How does a binder grip a surface that is greasy in some places and charged in others? This site on a PhnB-like domain-containing protein combines a proline-rich loop with neighboring strands, mixing methionine and aromatic rings with acidic and basic side chains. A nanobody has to cover the nonpolar parts without burying polar groups unpaired.

Target sequence: MPDLNPYLSFRTDARPALEFYQSVLGGELGISVFGDFPDMVQDPSQQDLVMHGQLNTPDGLVLMASDTPDGMTYEKPQGISVSLSGNTQEVTQQVWDKLSEGATLTMPLDVPPWGGTFGMLVDRFGIAWRLHGDPE

Starting nanobody: DVQLVESGGGLVQAGGSLGLSCAASGTLKNVFYVGWYRQAPGKQREMVATSSSSGRKYYADSAKGRFTISRDNAKNTVYLQMNSLKPEDTAVYYCNYIEFPNRFDPLDYWGQGTQVTVSS

The predicted pose of the binder on its target:
């Protein structure tokens, strides 16, 4: 079966970001570092950068991330957000409360005119999120 | 066909007060948020105050206790009462309406802005 999931690029923050997302969403976190593949990076100070990290949540969601070693171009993401929908309003509020720590709230979580909940933020690692809680 | 027109800006002495208003000249349905943002030269636009369709109000830390957002739905108008103004409040103030007609993407409408200048 094909899969589709976000793959997040960071300059050097992939490990703390994935650990944060694990604390918010739960699940199993696996990390491979560039140091596991000595020919990929020559600078010893970059051997602990994340070559590939993957969070598998209890609900079957997948987030992947990597760092960007020196000598590769890094640009912050623009015009994209990670959308989390399908949870109840209560669960969405719990996720929101955790994600919003250190975040910039672009649209605080609240009840739109058609019901449910909706909110948008940029988290402390610069990843844009939108959360959509289903009506009860 | 929706246009937002801000008014009430101007020059005011530090410690003074101004009231801003923003009238919508068209019909907006399913408004989720109305609010005020500001932008000083060379800085990013920042939220000052917003009011949601649930009636909740949200204020930037710099505005809390000094600014009050209110709305008049019959006139399609949102207001910002600004008290105890400081020179750092000097900016162009923009009103913003957000429609959310049962879709995942909210629709933004912005006014052209009104200048507020606070002299020390």
């Amino acid at each position: 079966m094909p899969d589709l999931n976000p793959y997040l690029s960071f300059r050097t923050d992939a490990r703390p970001a994935l650990e944060f997302y694990q604390s918010v969403l739960g699940g199993e976190l696996g990390i491979s570092v560039f140091g596991d593949f000595p020919d990929m990076v020559q600078d010893p100070s970059q051997q602990d950068l994340v070559m590939h990290g993957q969070l598998n949540t209890p609900d079957g969601l997948v987030l992947m991330a990597s760092d960007t070693p020196d000598g590769m171009t890094y640009e912050k993401p623009q015009g994209i957000s990670v959308s989390l929908s399908g949870n109840t309003q209560e669960v969405t509020q719990q996720v929101w409360d955790k994600l919003s720590e250190g975040a910039t709230l672009t649209m605080p979580l609240d009840v739109p005119p058609w019901g449910g909940t909706f909110g948008m933020l940029v988290d402390r690692f610069g990843i844009a999120w939108r959360l959509h809680g289903d009506p009860e | 066909d929706v246009q937002l027109v801000e008014s009430g800006g101007g020059l005011v002495q530090a410690g003074g007060s101004l009231g801003l208003s923003c009238a919508a000249s068209g019909t907006l349905k399913n408004v989720f948020y109305v609010g005020w943002y500001r932008q000083a030269p060379g800085k990013q636009r920042e939220m000052v105050a917003t009011s949601s369709s649930s009636g909740r109000k949200y204020y930037a830390d710099s505005a809390k206790g000094r600014f009050t957002i209110s709305r008049d739905n019959a006139k399609n108008t949102v207001y910002l009462q600004m008290n105890s103004l400081k020179p750092e409040d000097t900016a162009v103030y923009y009103c913003n309406y957000i429609e959310f007609p049962n879709r995942f993407d909210p629709l933004d409408y912005w006014g052209q802005g009104t200048q507020v200048t606070v002299s020390s």

Residues are numbered sequentially along each chain, not by an antibody scheme. All structures and outcomes here are computed, and none has been confirmed by experiment. Each trial is compared with the working design, the best one so far.

## Trial 1: Ring to acid

What does F104D do in the binder's CDR3 loop?

Prediction: It is tolerated, with little change, and the working design stays as it is. F104 rests against target H132 and hydrogen-bonds through its backbone to target R130, while aspartate only grazes R130. The ring's contact therefore seems dispensable.

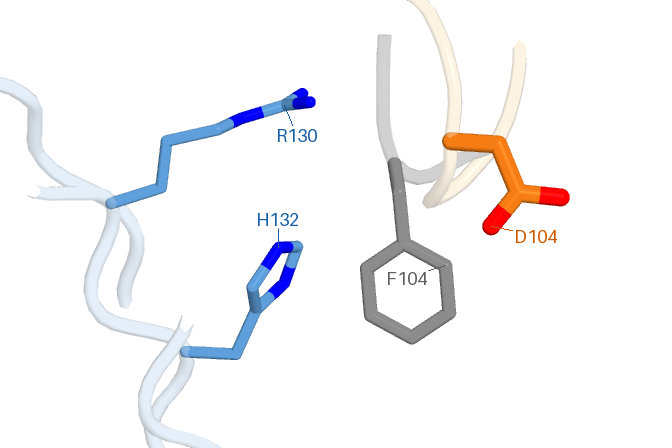
F104D beside target R130 and H132, with the old side chain gray, the new one orange and target residues blue. Only one of the repeated predictions is pictured each time, with dashes for its possible hydrogen bonds; a bond that most other predictions lack is treated as absent in the text.

## Trial 2: Small changes in size

How does S54T/I98V fare?

Prediction: Modelled affinity increases, and both replacements are kept. In CDR2, T54 preserves serine's hydrogen bond to target D110 and adds contact with target V111, plausibly through its extra methyl group. In CDR3, the smaller V98 still meets target M107. Binder Y58 also gains a hydrogen bond to the target's L109 backbone. Neither replacement can be credited alone.

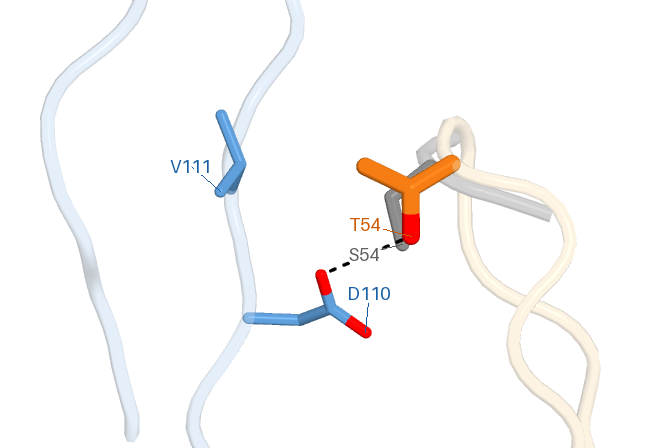
S54T with target D110 and V111.

## Trial 3: A ring in CDR2

What happens with S52Y?

Prediction: It is expected to hurt badly and is dropped. S52 sits against target D110 and hydrogen-bonds to it. With tyrosine, the nanobody cannot be placed reliably, perhaps because there is no room for a ring.

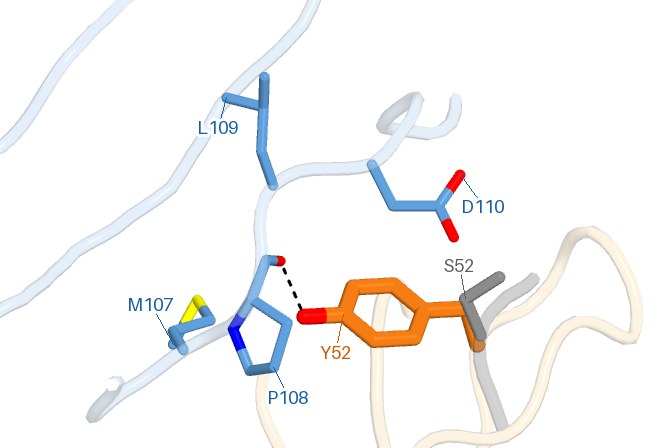
S52Y with target M107, P108, L109 and D110.

## Trial 4: Two aromatic positions

What is the effect of Y33L/F100Y?

Prediction: The pair is predicted to impair binding severely and is discarded. In CDR1, Y33 covers target M107 and P108 and hydrogen-bonds to the P108 backbone, which leucine's side chain cannot do. In CDR3, F100 nestles against target P112, W114 and F118. The variant has no dependable modelled position, and either replacement could be responsible.

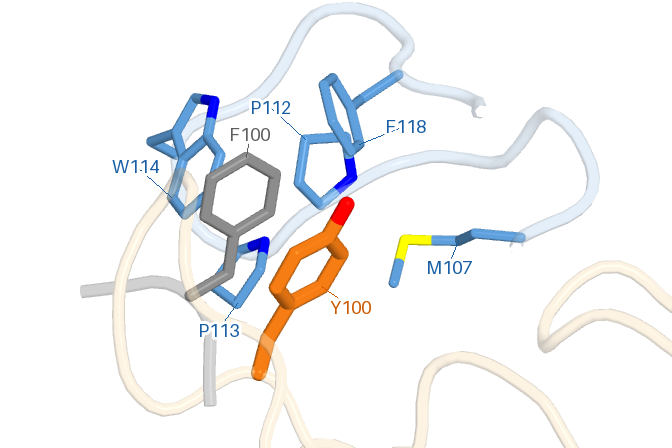
F100Y with target P112, W114 and F118.

## Trial 5: An acid in CDR1

What does Y33E do on its own?

Prediction: It is highly damaging, so tyrosine stays. No convincing complex emerges. Glutamate probably suits neither the nonpolar faces of target M107 and P108 nor the P108 backbone carbonyl, which needs a hydrogen-bond donor.

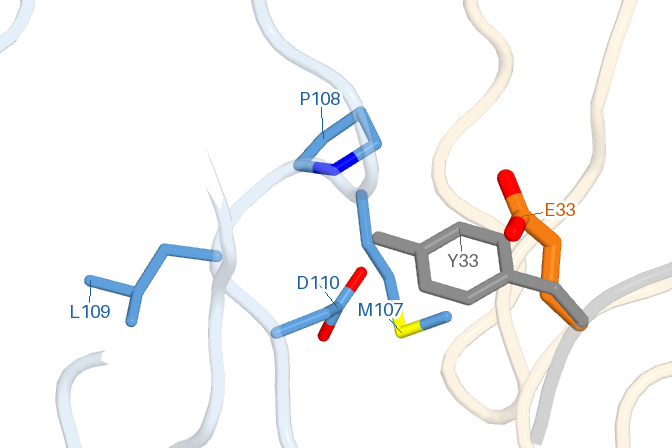
Y33E with target M107, P108, L109 and D110.

## Trial 6: An alanine and a longer acid

How does S52A/D108E compare?

Prediction: The pair is advantageous and joins the working design. A52 gives up serine's hydrogen bond but stays against target D110. In the binder's CDR3, D108 has no steady partner, whereas E108 just reaches target M107.

Elsewhere, binder Y37 gains a hydrogen bond to the target's T106 backbone, and binder T50 and Y58 settle against target P108 and D110, respectively. This suggests a closer overall fit, though the two contributions cannot be separated.

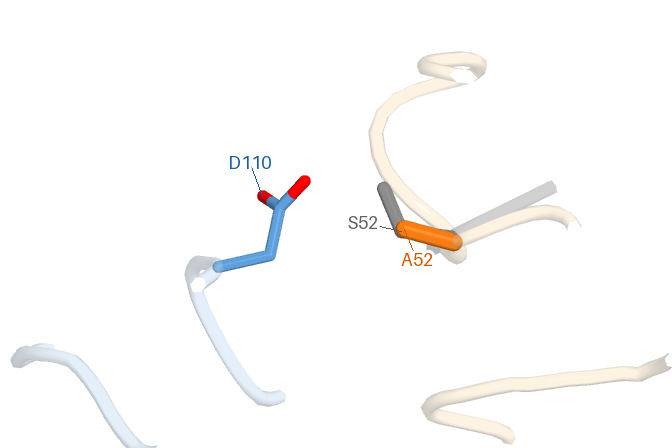
S52A with target D110.

## Trial 7: Branches for rings

What follows from F32L/Y58T?

Prediction: Computed affinity decreases sharply, and the pair is rejected. F32 in CDR1 spans target M107, D110 through P113, and F118. Y58 in CDR2 lies against target P108 and D110, hydrogen-bonding to D110 and the L109 backbone. The variant's placement is uncertain, possibly because one or both smaller side chains leave too much surface uncovered.

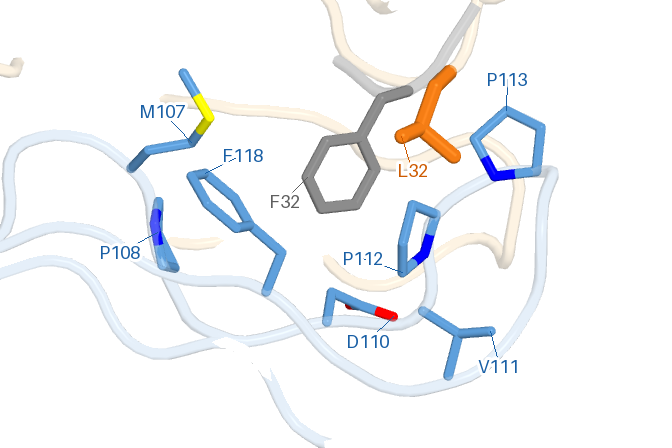
F32L laid onto the earlier design's pose, with target M107, D110, P112 and F118.

## Trial 8: Acid to glycine

What does D105G do in CDR3?

Prediction: It is predicted to improve binding and is carried forward. D105 forms a salt bridge with target R130, which glycine only brushes, so the contacts do not explain the gain. Glycine's backbone freedom may let the loop relax, and exposed salt bridges often contribute little because water competes for both charges.

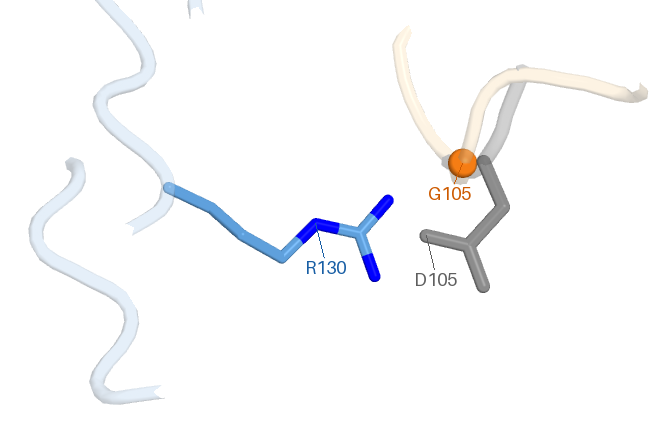
D105G with target R130.

## Trial 9: A ring and a base

How does F100W/R103K fare?

Prediction: The pair is strongly damaging and is set aside. W100 keeps phenylalanine's partners, adding target H132 and a backbone hydrogen bond to target W114. However, R103 lies against W114 and forms a salt bridge with target D134, and lysine maintains neither contact. Binder T50 and E108 also lose contacts. Arginine's flat, charged tip may matter, but the bulkier W100 could share the blame.

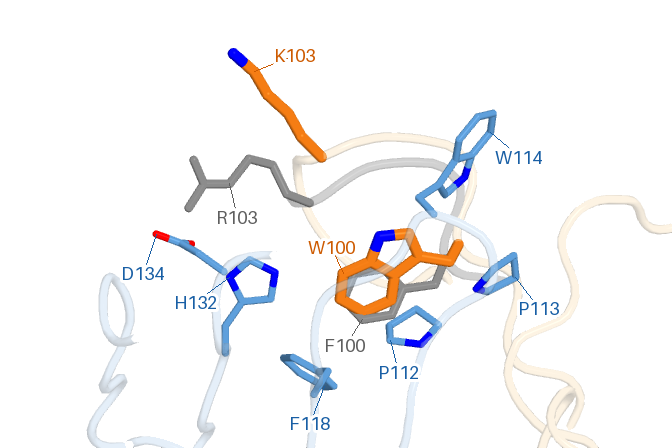
F100W/R103K with target P112, W114, F118, H132 and D134.

## Trial 10: Proline to alanine

Does P101A make a difference?

Prediction: It is expected to hurt greatly, so proline remains. P101 only skims target W114, and alanine has no steady contact. Binder T50 and E108 lose their hold on target P108 and M107, suggesting that proline's rigid ring shapes CDR3 and helps seat the whole nanobody.

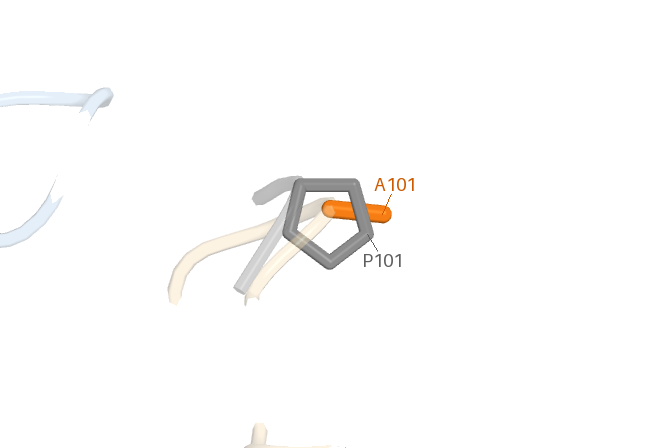
P101A, with no target residue near enough to be drawn.

## Trial 11: A shorter hydroxyl side chain

What happens with Y58S?

Prediction: Modelled affinity decreases steeply, and Y58 is retained. Tyrosine's contacts with target P108, L109 and D110 all disappear, as does binder T50's contact with P108. Serine has a hydroxyl too, but apparently lacks the necessary reach and surface.

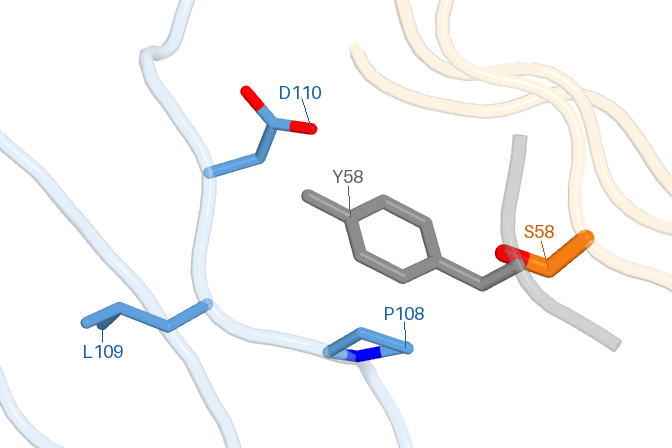
Y58S with target P108, L109 and D110.

## Trial 12: A larger ring in CDR1

How does Y33W compare?

Prediction: It is predicted to impair binding heavily and is dropped. Tryptophan still covers target M107 and P108, but the hydrogen bond to the P108 backbone goes, along with binder T50's contact there. Together with Y33E, this suggests that the site favors tyrosine's particular combination of ring size and hydroxyl placement.

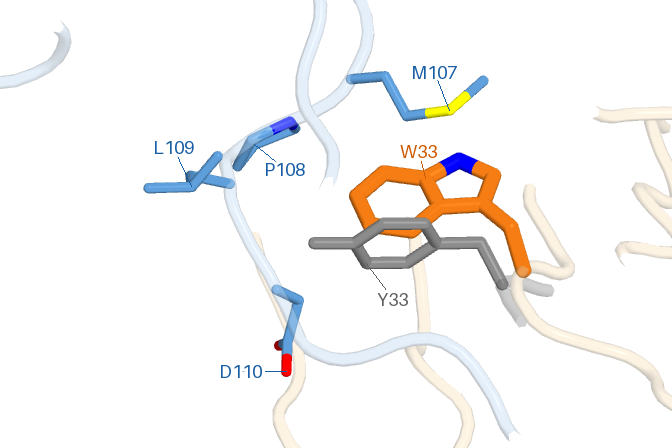
Y33W with target M107, P108, L109 and D110.

## Trial 13: Glycine to proline

What does G105P do?

Prediction: It is damaging, so glycine stays. Only a faint contact with target R130 is lost. Since glycine outperforms both aspartate and proline, backbone flexibility is a likelier explanation than direct contact.

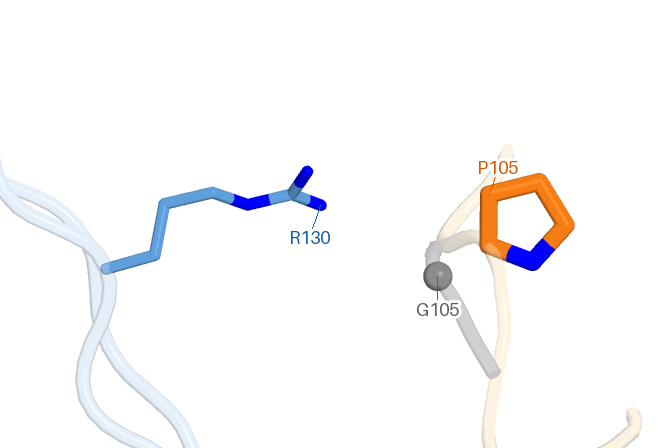
G105P with target R130.

## Trial 14: Ring to glycine

What is the effect of F100G?

Prediction: Expected affinity decreases greatly, and the replacement is discarded. Where phenylalanine meets target P112, W114 and F118, glycine scarcely reaches W114. Binder N30, F32 and P106 pick up contacts with W114, while binder T50 and Y58 lose some of theirs. The interface seems to shift around the gap without compensating for it.

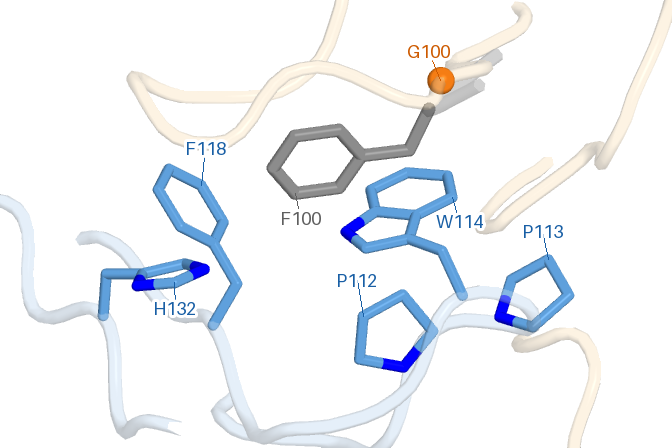
F100G with target P112, W114 and F118.

## Trial 15: An arginine in CDR3

How does P106R fare?

Prediction: It is expected to hurt and is not kept. P106 rests on target F118. Arginine instead meets target M107 and M120 and brings its positive charge near target R130, where repulsion is likely. Binder F100 gains a backbone hydrogen bond, but binder T50, Y58 and E108 lose packing.

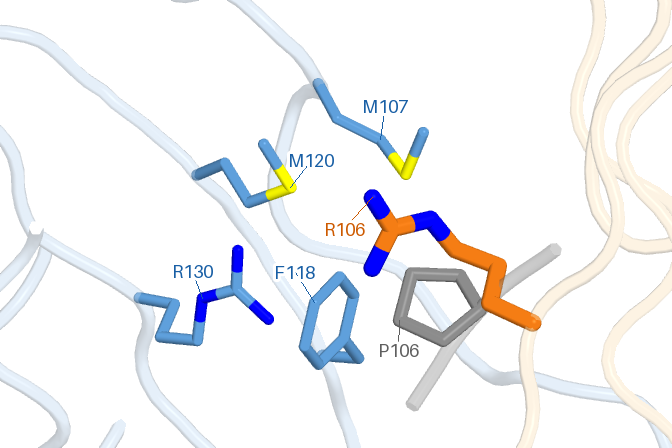
P106R with target M107, F118, M120 and R130.

## Trial 16: More bulk in two loops

What follows from V31I/F100W?

Prediction: Computed affinity decreases, leaving the working design unchanged. In CDR1, I31 grazes target P113 just as valine does. W100 keeps the old ring's partners and adds target P113 and a backbone hydrogen bond to target W114, while binder T50 parts from target P108. Both pairs containing F100W fall short, which casts suspicion on tryptophan without isolating it.

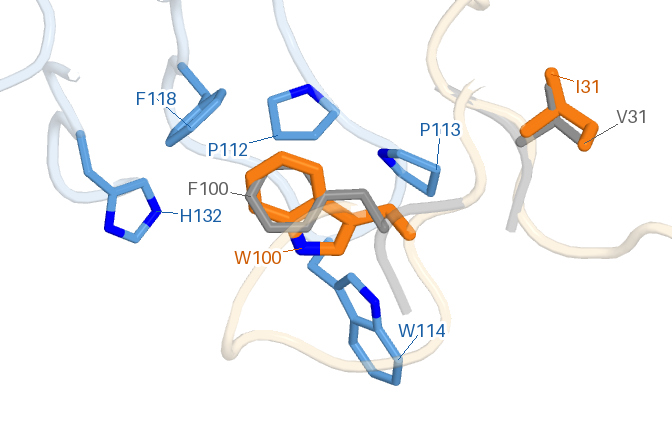
V31I/F100W with target P112, P113, W114 and F118.

## Trial 17: Amide to methionine

What does N30M do in CDR1?

Prediction: It is tolerated with no clear gain, so N30 stays. Methionine lies against target P113, which asparagine hardly reaches, but extra nonpolar contact here appears to add little.

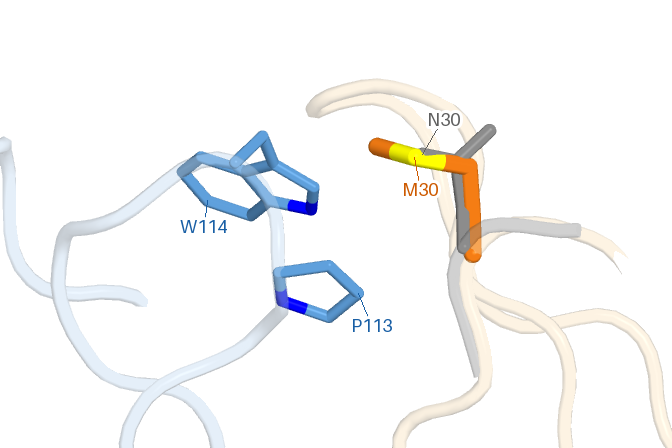
N30M with target P113 and W114.

## The resulting design

The best design carries S52A/S54T/I98V/D105G/D108E. It is predicted to bind far better than the starting nanobody, and its interface is modelled with confidence.

Final sequence: DVQLVESGGGLVQAGGSLGLSCAASGTLKNVFYVGWYRQAPGKQREMVATSASTGRKYYADSAKGRFTISRDNAKNTVYLQMNSLKPEDTAVYYCNYVEFPNRFGPLEYWGQGTQVTVSS

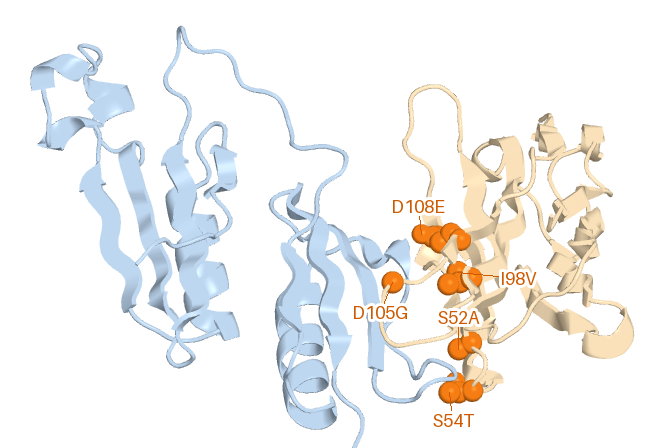
The final complex, with the target pale blue, the binder pale orange and side chains that differ from the start as orange spheres.

## What this target wants

The predictions favor aromatic side chains along the target's stretch from M107 to F118. Binder Y33 and Y58 each combine ring packing with hydrogen bonding to the target backbone, while F100 covers target P112, W114 and F118. Binder F32 and R103 also look important, though neither is tested alone.

Around target D110, the favored binder has a small residue at 52, hydrogen bonds from T54 and Y58, and a salt bridge from R56. In CDR3, the predictions favor proline at 101 and 106 and glycine at 105, with V98 and E108 against target M107. Binder positions 30 and 104 appear more forgiving.

The same predictions argue against bulk at binder position 52, a positive charge near target R130, and giving up the ring at 100 or the tyrosines at 33 and 58. Enlarging a ring to tryptophan brings no predicted benefit in any variant tried, even when it adds contacts.